# Mutating a minibinder against an HxlR-type protein

The target is an HTH hxlR-type domain-containing protein from Flavobacteriales.

Target sequence: MSQAIAESTELDRIKSNVVCPVELSLRILGGKWRGSILYQLKDGPLRFTELMHAVQDAVVYYKDDDHWLTSKVLSQHLASLIDFELVEKTNAVTNDDAQHYRLTPKGISVMPLLIELFFWGERNY

Starting binder sequence: SDVEAPFRVLAESIAASEGDLEEAERRLELYRGVAENYYPGNESLLAFINSAIERVRERIRRQ

Predicted structure:
Amino acid sequence: MSQAIAESTELDRIKSNVVCPVELSLRILGGKWRGSILYQLKDGPLRFTELMHAVQDAVVYYKDDDHWLTSKVLSQHLASLIDFELVEKTNAVTNDDAQHYRLTPKGISVMPLLIELFFWGERNY
Amino acid sequence: SDVEAPFRVLAESIAASEGDLEEAERRLELYRGVAENYYPGNESLLAFINSAIERVRERIRRQ
């Protein structure tokens, strides 16, 4: 009982409410910002502000005027992505003592799936 | 081990597809970019993706 209470994460709550692995994947990967955040990390680790600007610049490129990525919203999504083990913090960047974010091996494995979802969506809607 | 599987399975499927070849090439180039950034020492994976790209490029040249 006490062990279960101490380890109730967002991922644990999703898994307890979902049977189908497809639904689980959509709950983990879905949302307005997660795909873009993961995509911007494909080229290596980024500092928080670098990641925020990269995601913001991508939204401007696609002309989505209603999308405001604030630092609070980015922080919330990063916490979820870290909980999901798709992103991790690192301080092993050469000549830079600041905290960076990078894809984990699990996060890297998701990239082909996100690419295919993008093209499927573009092609069909 | 399993982390590479999506790259291999999906790259082969894309290279064999009969759809838009220019789109197929763009998808494979994105796969290669990710693999180059995060698996630079995995010569087998990079060679696999590069082979898939070349097969698509050859089909484009023959259109």

Every structure here is computed, and every binding outcome is inferred from those structures rather than measured.

## R to E at position 26

What would you expect R to E at binder position 26 to do to binding strength? It is predicted to strengthen it. In the binder's second helix, R26 only grazes the target's F119, whereas E26 rests against it. The closer fit may help, as may removing a positive charge from a region that includes the target's R123. This design becomes the baseline.

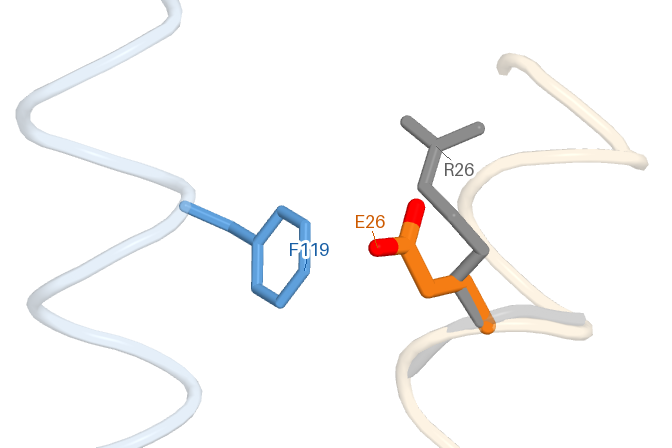
R to E at position 26 beside the target's F119, with the old side chain gray, the new one orange and target residues blue. These views use one predicted model apiece and draw its polar contacts as dashes; only those that persist from model to model count as bonds in the text.

## Y to E at position 39

How does Y to E at position 39, in a binder loop, affect complex formation? The complex is predicted to be favored. Y39 lies against the target's I108, while E39 makes no lasting contact with the target. The binder's V3 now reaches I108, so this hydrophobic side chain still has a partner, though that may not fully explain the gain. E39 joins the baseline.

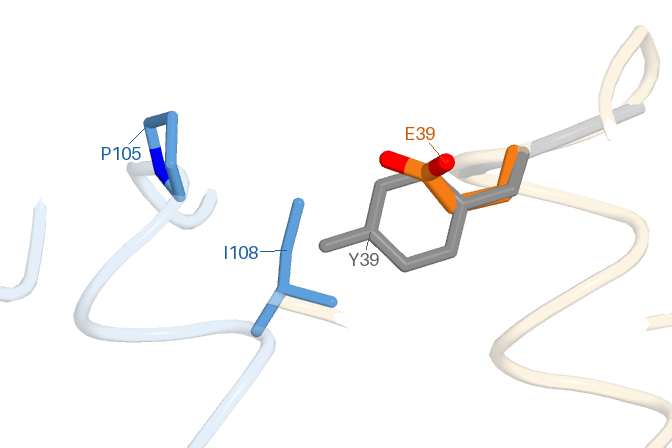
Y to E at position 39, with the target's P105 and I108.

## A to E at position 5 and F to Y at position 7

Is binding lost with A to E at position 5 and F to Y at position 7? No, it is predicted to improve. Both sit in the binder's first helix, where neither A5 nor E5 engages the target steadily. Y7 keeps the phenylalanine's packing against the target's I108 and P112 and adds a hydrogen bond to the I108 backbone. That bond is a plausible cause, but the mutations arrive together, and both are carried into the baseline.

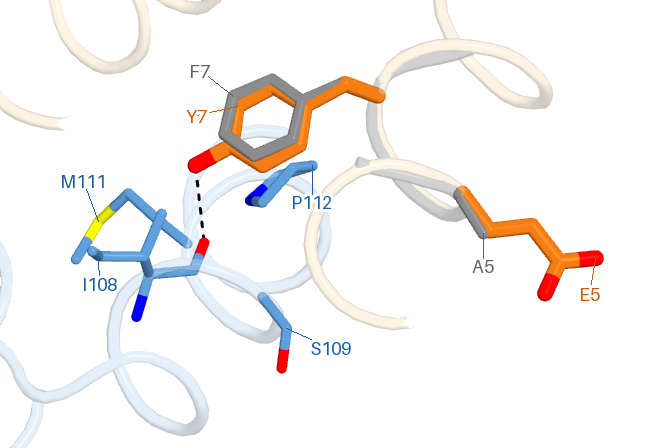
F to Y at position 7 and A to E at position 5, with the target's I108, S109, M111 and P112.

## Y to I at position 7 and E to Y at position 26

What should Y to I at position 7, with E to Y at position 26, do to binding? Probably weaken it greatly, as no reliable complex is predicted. Isoleucine cannot supply the hydrogen bond from the binder's Y7 to the target's I108, and tyrosine adds bulk where the binder's E26 meets the target's F119. Either could be responsible, and neither is kept.

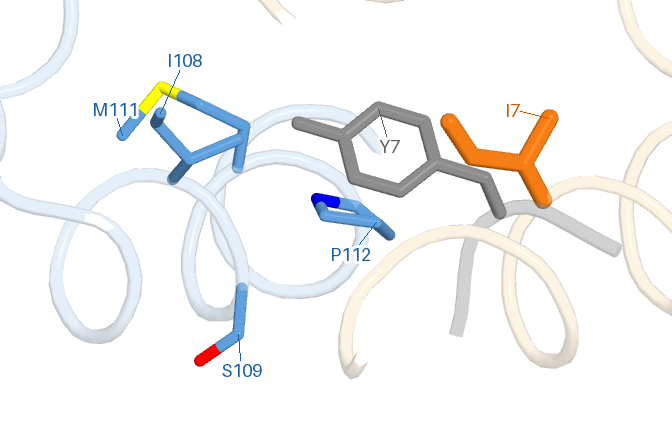
Y to I at position 7, with the target's I108, S109, M111 and P112.

## E to D at position 23

Can you predict how E to D at position 23 affects complex formation? It is predicted to leave it about the same. In the binder's second helix, E23 touches the target's F119 and forms a salt bridge with its R123. The shorter D23 keeps the bridge but loses the packing, which suggests that this particular contact with F119 contributes little. The baseline retains E23.

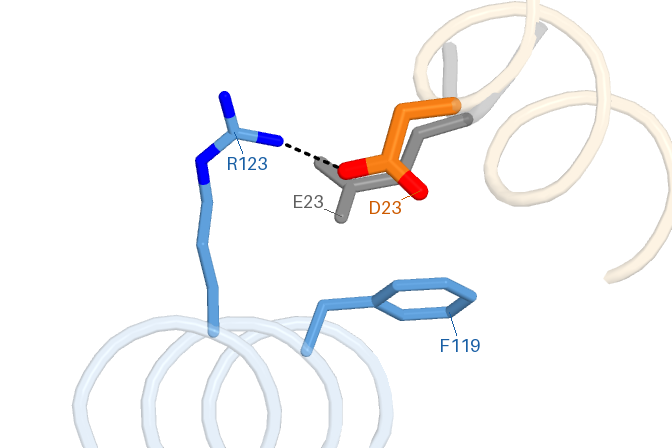
E to D at position 23, with the target's F119 and R123.

## Y to F at position 38

Is binding lost with Y to F at position 38? Yes, a steep decline is predicted. In the baseline, Y38 of the binder's second helix hydrogen-bonds to the backbone of the target's L41 and L103 and nestles among K42, G44, R102, L103 and I108. F38 still touches K42, L103 and I108, but the hydrogen bonds and remaining packing disappear. Since only a hydroxyl is removed, that group appears to anchor the ring. Y38 stays.

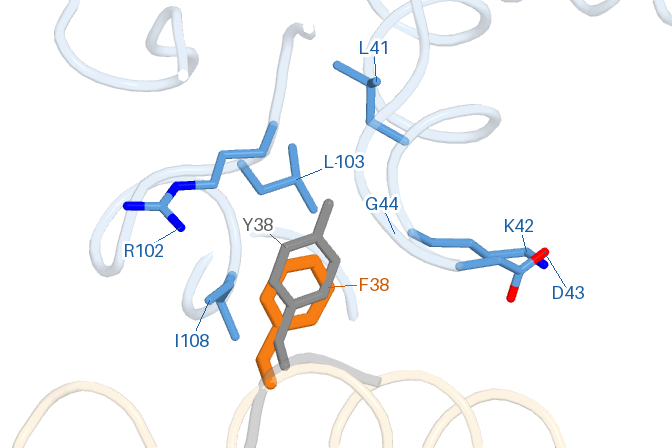
Y to F at position 38, with target residues including L41, K42, L103 and I108.

## Y to D at position 38

What do you expect of binding strength after Y to D at position 38? It probably falls sharply, and the model finds no convincing placement for the binder. Aspartate is much shorter than the binder's Y38 and normally cannot donate a hydrogen bond. It likely neither reaches the target's L41 and L103 backbone nor replaces the ring against I108. The baseline is unchanged.

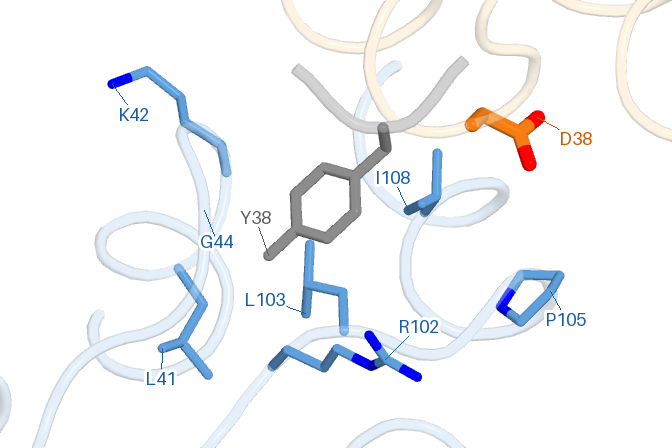
Y to D at position 38, with target residues including L41, R102, L103 and I108.

## Y to Q at position 7 and Y to R at position 31

How does complex formation respond to Y to Q at position 7 with Y to R at position 31? It is predicted to be strongly disfavored, with no dependable binding arrangement. The binder's Y31, in the second helix, lies across the target's P112, I115 and E116 and hydrogen-bonds to E116. Its Y7 also covers P112. Flexible polar chains probably suit this largely hydrophobic surface less well than rings, although the blame cannot be divided. Both tyrosines remain.

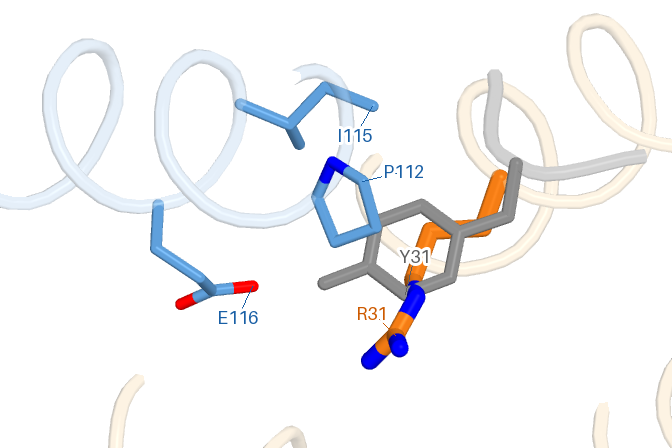
Y to R at position 31, with the target's P112, I115 and E116.

## Y to M at position 7 and E to P at position 23

Does binding suffer with Y to M at position 7 and E to P at position 23? Yes, the predicted loss is large, and no trustworthy complex emerges. Methionine lacks the hydroxyl that the binder's Y7 offers the target's I108. Proline cannot form a salt bridge with the target's R123 and may disturb the binder's second helix. Either or both could matter, and the baseline stands.

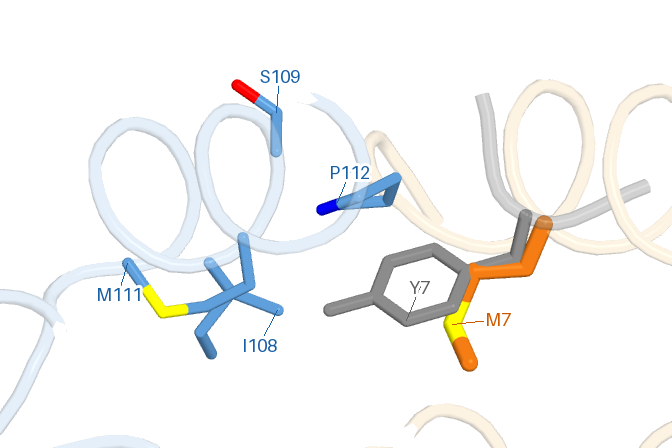
Y to M at position 7, with the target's I108, S109, M111 and P112.

## D to S at position 2 and Y to F at position 7

What might D to S at position 2 and Y to F at position 7 do to binding? Probably weaken it. Near the start of the binder's first helix, D2 and S2 alike merely brush the target's S109. F7 still sits against the target's I108 and P112 but loses the backbone hydrogen bond. This fits a useful role for the Y7 hydroxyl, though S2 may contribute to the decline. Neither mutation is adopted.

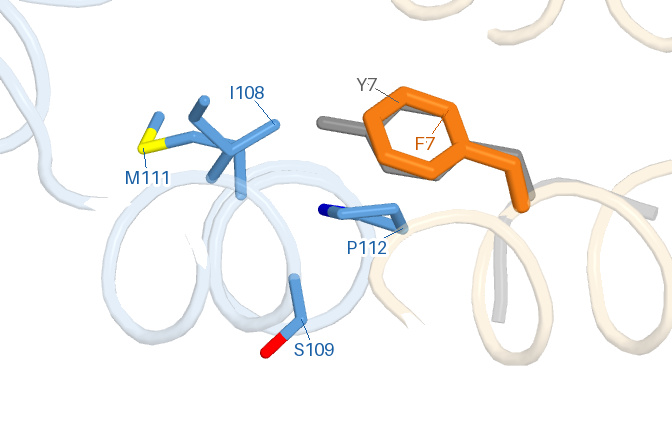
Y to F at position 7, with the target's I108, S109, M111 and P112.

## I to W at position 14 and R to P at position 27

What is your forecast for the complex with I to W at position 14 and R to P at position 27? Its formation is predicted to be heavily disfavored. In the binder's first helix, I14 hardly reaches the target's E116, whereas W14 packs against it and hydrogen-bonds to it. In the second helix, P27 keeps the arginine's contact with the target's F119 but forfeits its salt bridge to E116.

Other binder residues shift too. L10 gains contact with E116 while Y31 stops packing against it, and E23 trades its F119 contact and R123 salt bridge for a backbone hydrogen bond with R123. Lost charge pairs and a proline-strained helix may outweigh the additions, though neither mutation is tested alone. The baseline holds.

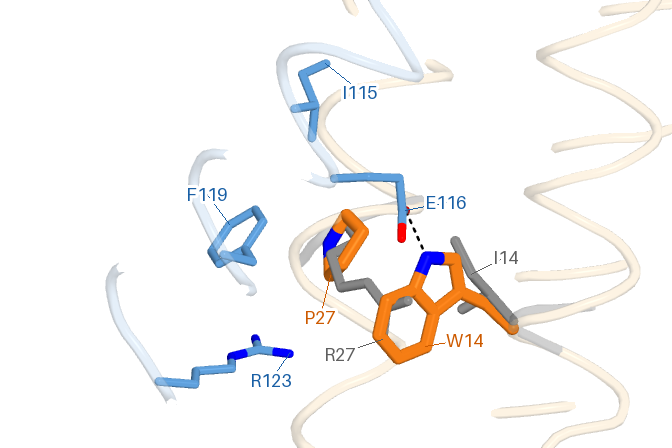
R to P at position 27 and I to W at position 14, with the target's I115, E116, F119 and R123.

## Y to E at position 38

Is binding lost with Y to E at position 38? Yes, it is predicted to drop severely, leaving the binder without a credible placement. Glutamate reaches farther than aspartate but likewise lacks the ring and hydrogen-bond donor of the binder's Y38. Its charge is probably unwelcome beside the target's I108 and the backbone oxygens of L41 and L103. The tyrosine is retained.

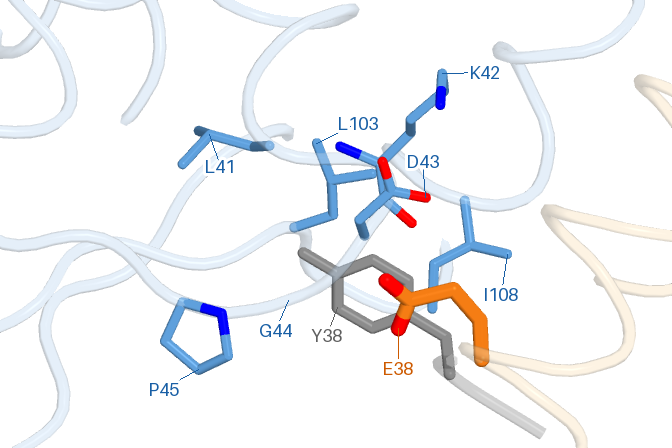
Y to E at position 38, with target residues including L41, K42, L103 and I108.

## E to M at position 23 and V to A at position 34

How would you expect E to M at position 23 and V to A at position 34 to change binding? They probably weaken it a great deal. The binder's M23 touches the target's F119 and R123 but cannot form a salt bridge. Farther along the second helix, V34 fits against the target's K42 and M111, which the smaller A34 scarcely reaches. The lost charge pair and the looser fit are both plausible causes. The baseline keeps E23 and V34.

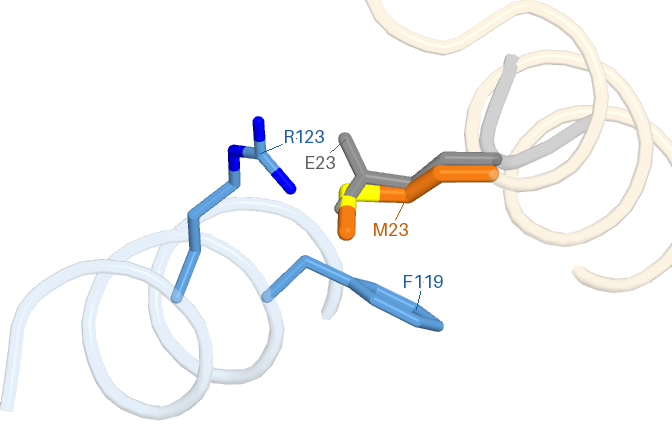
E to M at position 23, with the target's F119 and R123.

## Y to L at position 38

What happens to complex formation with Y to L at position 38? It is predicted to be strongly disfavored. The binder's L38 touches the target's K42 and I108 but gives up the backbone hydrogen bonds and the packing against G44, R102 and L103. A hydrogen bond from the binder's N37 to the target's D43 appears, apparently without compensating. Hydrophobicity alone seems insufficient here, and Y38 remains.

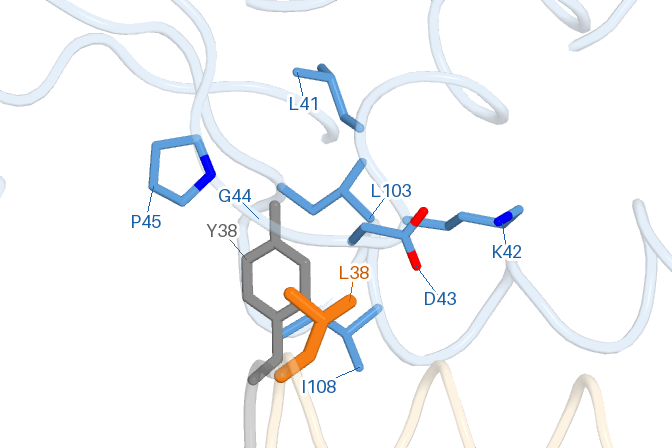
Y to L at position 38, with target residues including L41, K42, D43 and I108.

## R to Y at position 27

Does binding decline with R to Y at position 27? Yes, a major loss is predicted, and the binder's placement becomes uncertain. The binder's R27 pairs with the target's E116 and leans on F119, despite the like charge of the target's R123 nearby. Tyrosine would relieve that repulsion, but the missing salt bridge or the stiff ring presumably costs more. R27 stays.

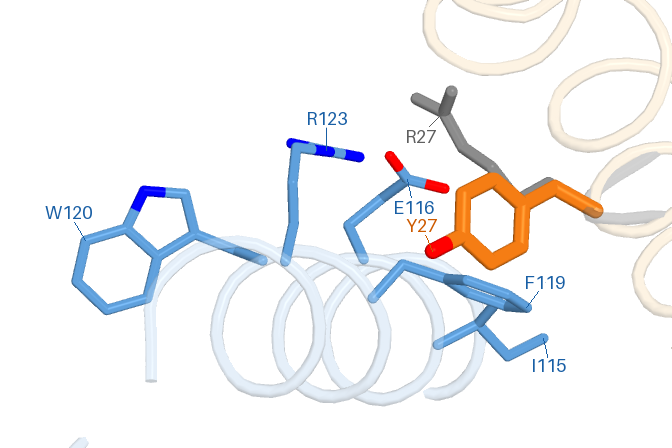
R to Y at position 27, laid onto the baseline's pose, with target residues including E116, F119 and R123.

## Y to K at position 31

What would you expect Y to K at position 31 to do to binding strength? Probably reduce it sharply. The binder's K31 touches the target's P112 and E116 and replaces the tyrosine's hydrogen bond to E116 with a salt bridge, but loses contact with I115. Meanwhile, the binder's L10 gains contact with E116 and its P6 leaves P112. A new charge pair seems a poor substitute for the ring's broad coverage, so Y31 is kept.

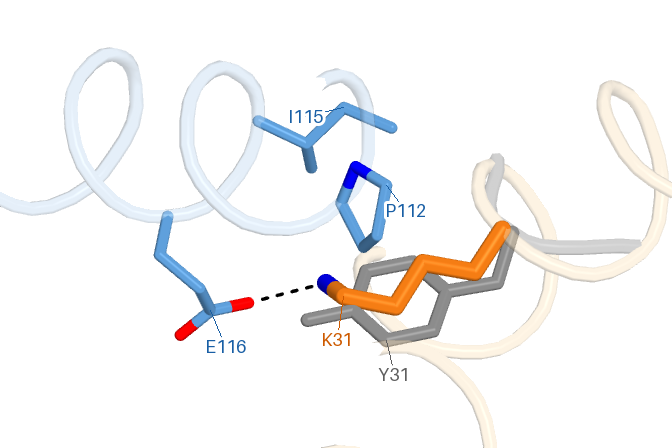
Y to K at position 31, with the target's P112, I115 and E116.

## The resulting design

The best design overall comes from the third trial and carries A to E at position 5, F to Y at position 7, R to E at position 26 and Y to E at position 39. It is predicted to bind far better than the starting design, with a confidently modelled interface.

Final binder sequence: SDVEEPYRVLAESIAASEGDLEEAEERLELYRGVAENYEPGNESLLAFINSAIERVRERIRRQ

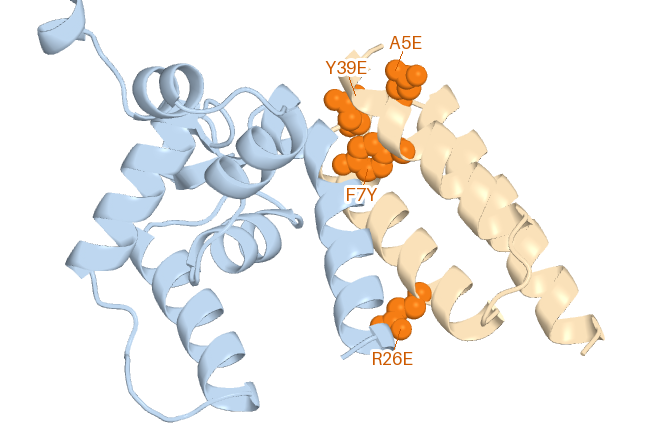
The whole final complex, with the target pale blue, the binder pale orange and the side chains that differ from the start as orange spheres.

## What this target wants from a binder

The predictions favor tyrosine at binder position 38, with its ring packed and its hydroxyl bonded to the target's L41 and L103 backbone. They also favor tyrosine at position 31, across the target's P112, I115 and E116. Tyrosine looks preferable at position 7 too, against the target's I108, though it is never changed alone.

The binder's V3, P6, L10, L30 and V34 supply hydrophobic contacts along the target from P105 to F119. Around them, the predictions favor arginine at binder position 27 for the target's E116, either acidic residue at 23 for its R123, and glutamate over the starting residues at 26 and 39.

They argue against replacing the binder's Y38, even with phenylalanine, trading its Y31 for a positive charge, or giving up R27. Paired mutations also counsel caution about prolines in the second helix and about shrinking V34.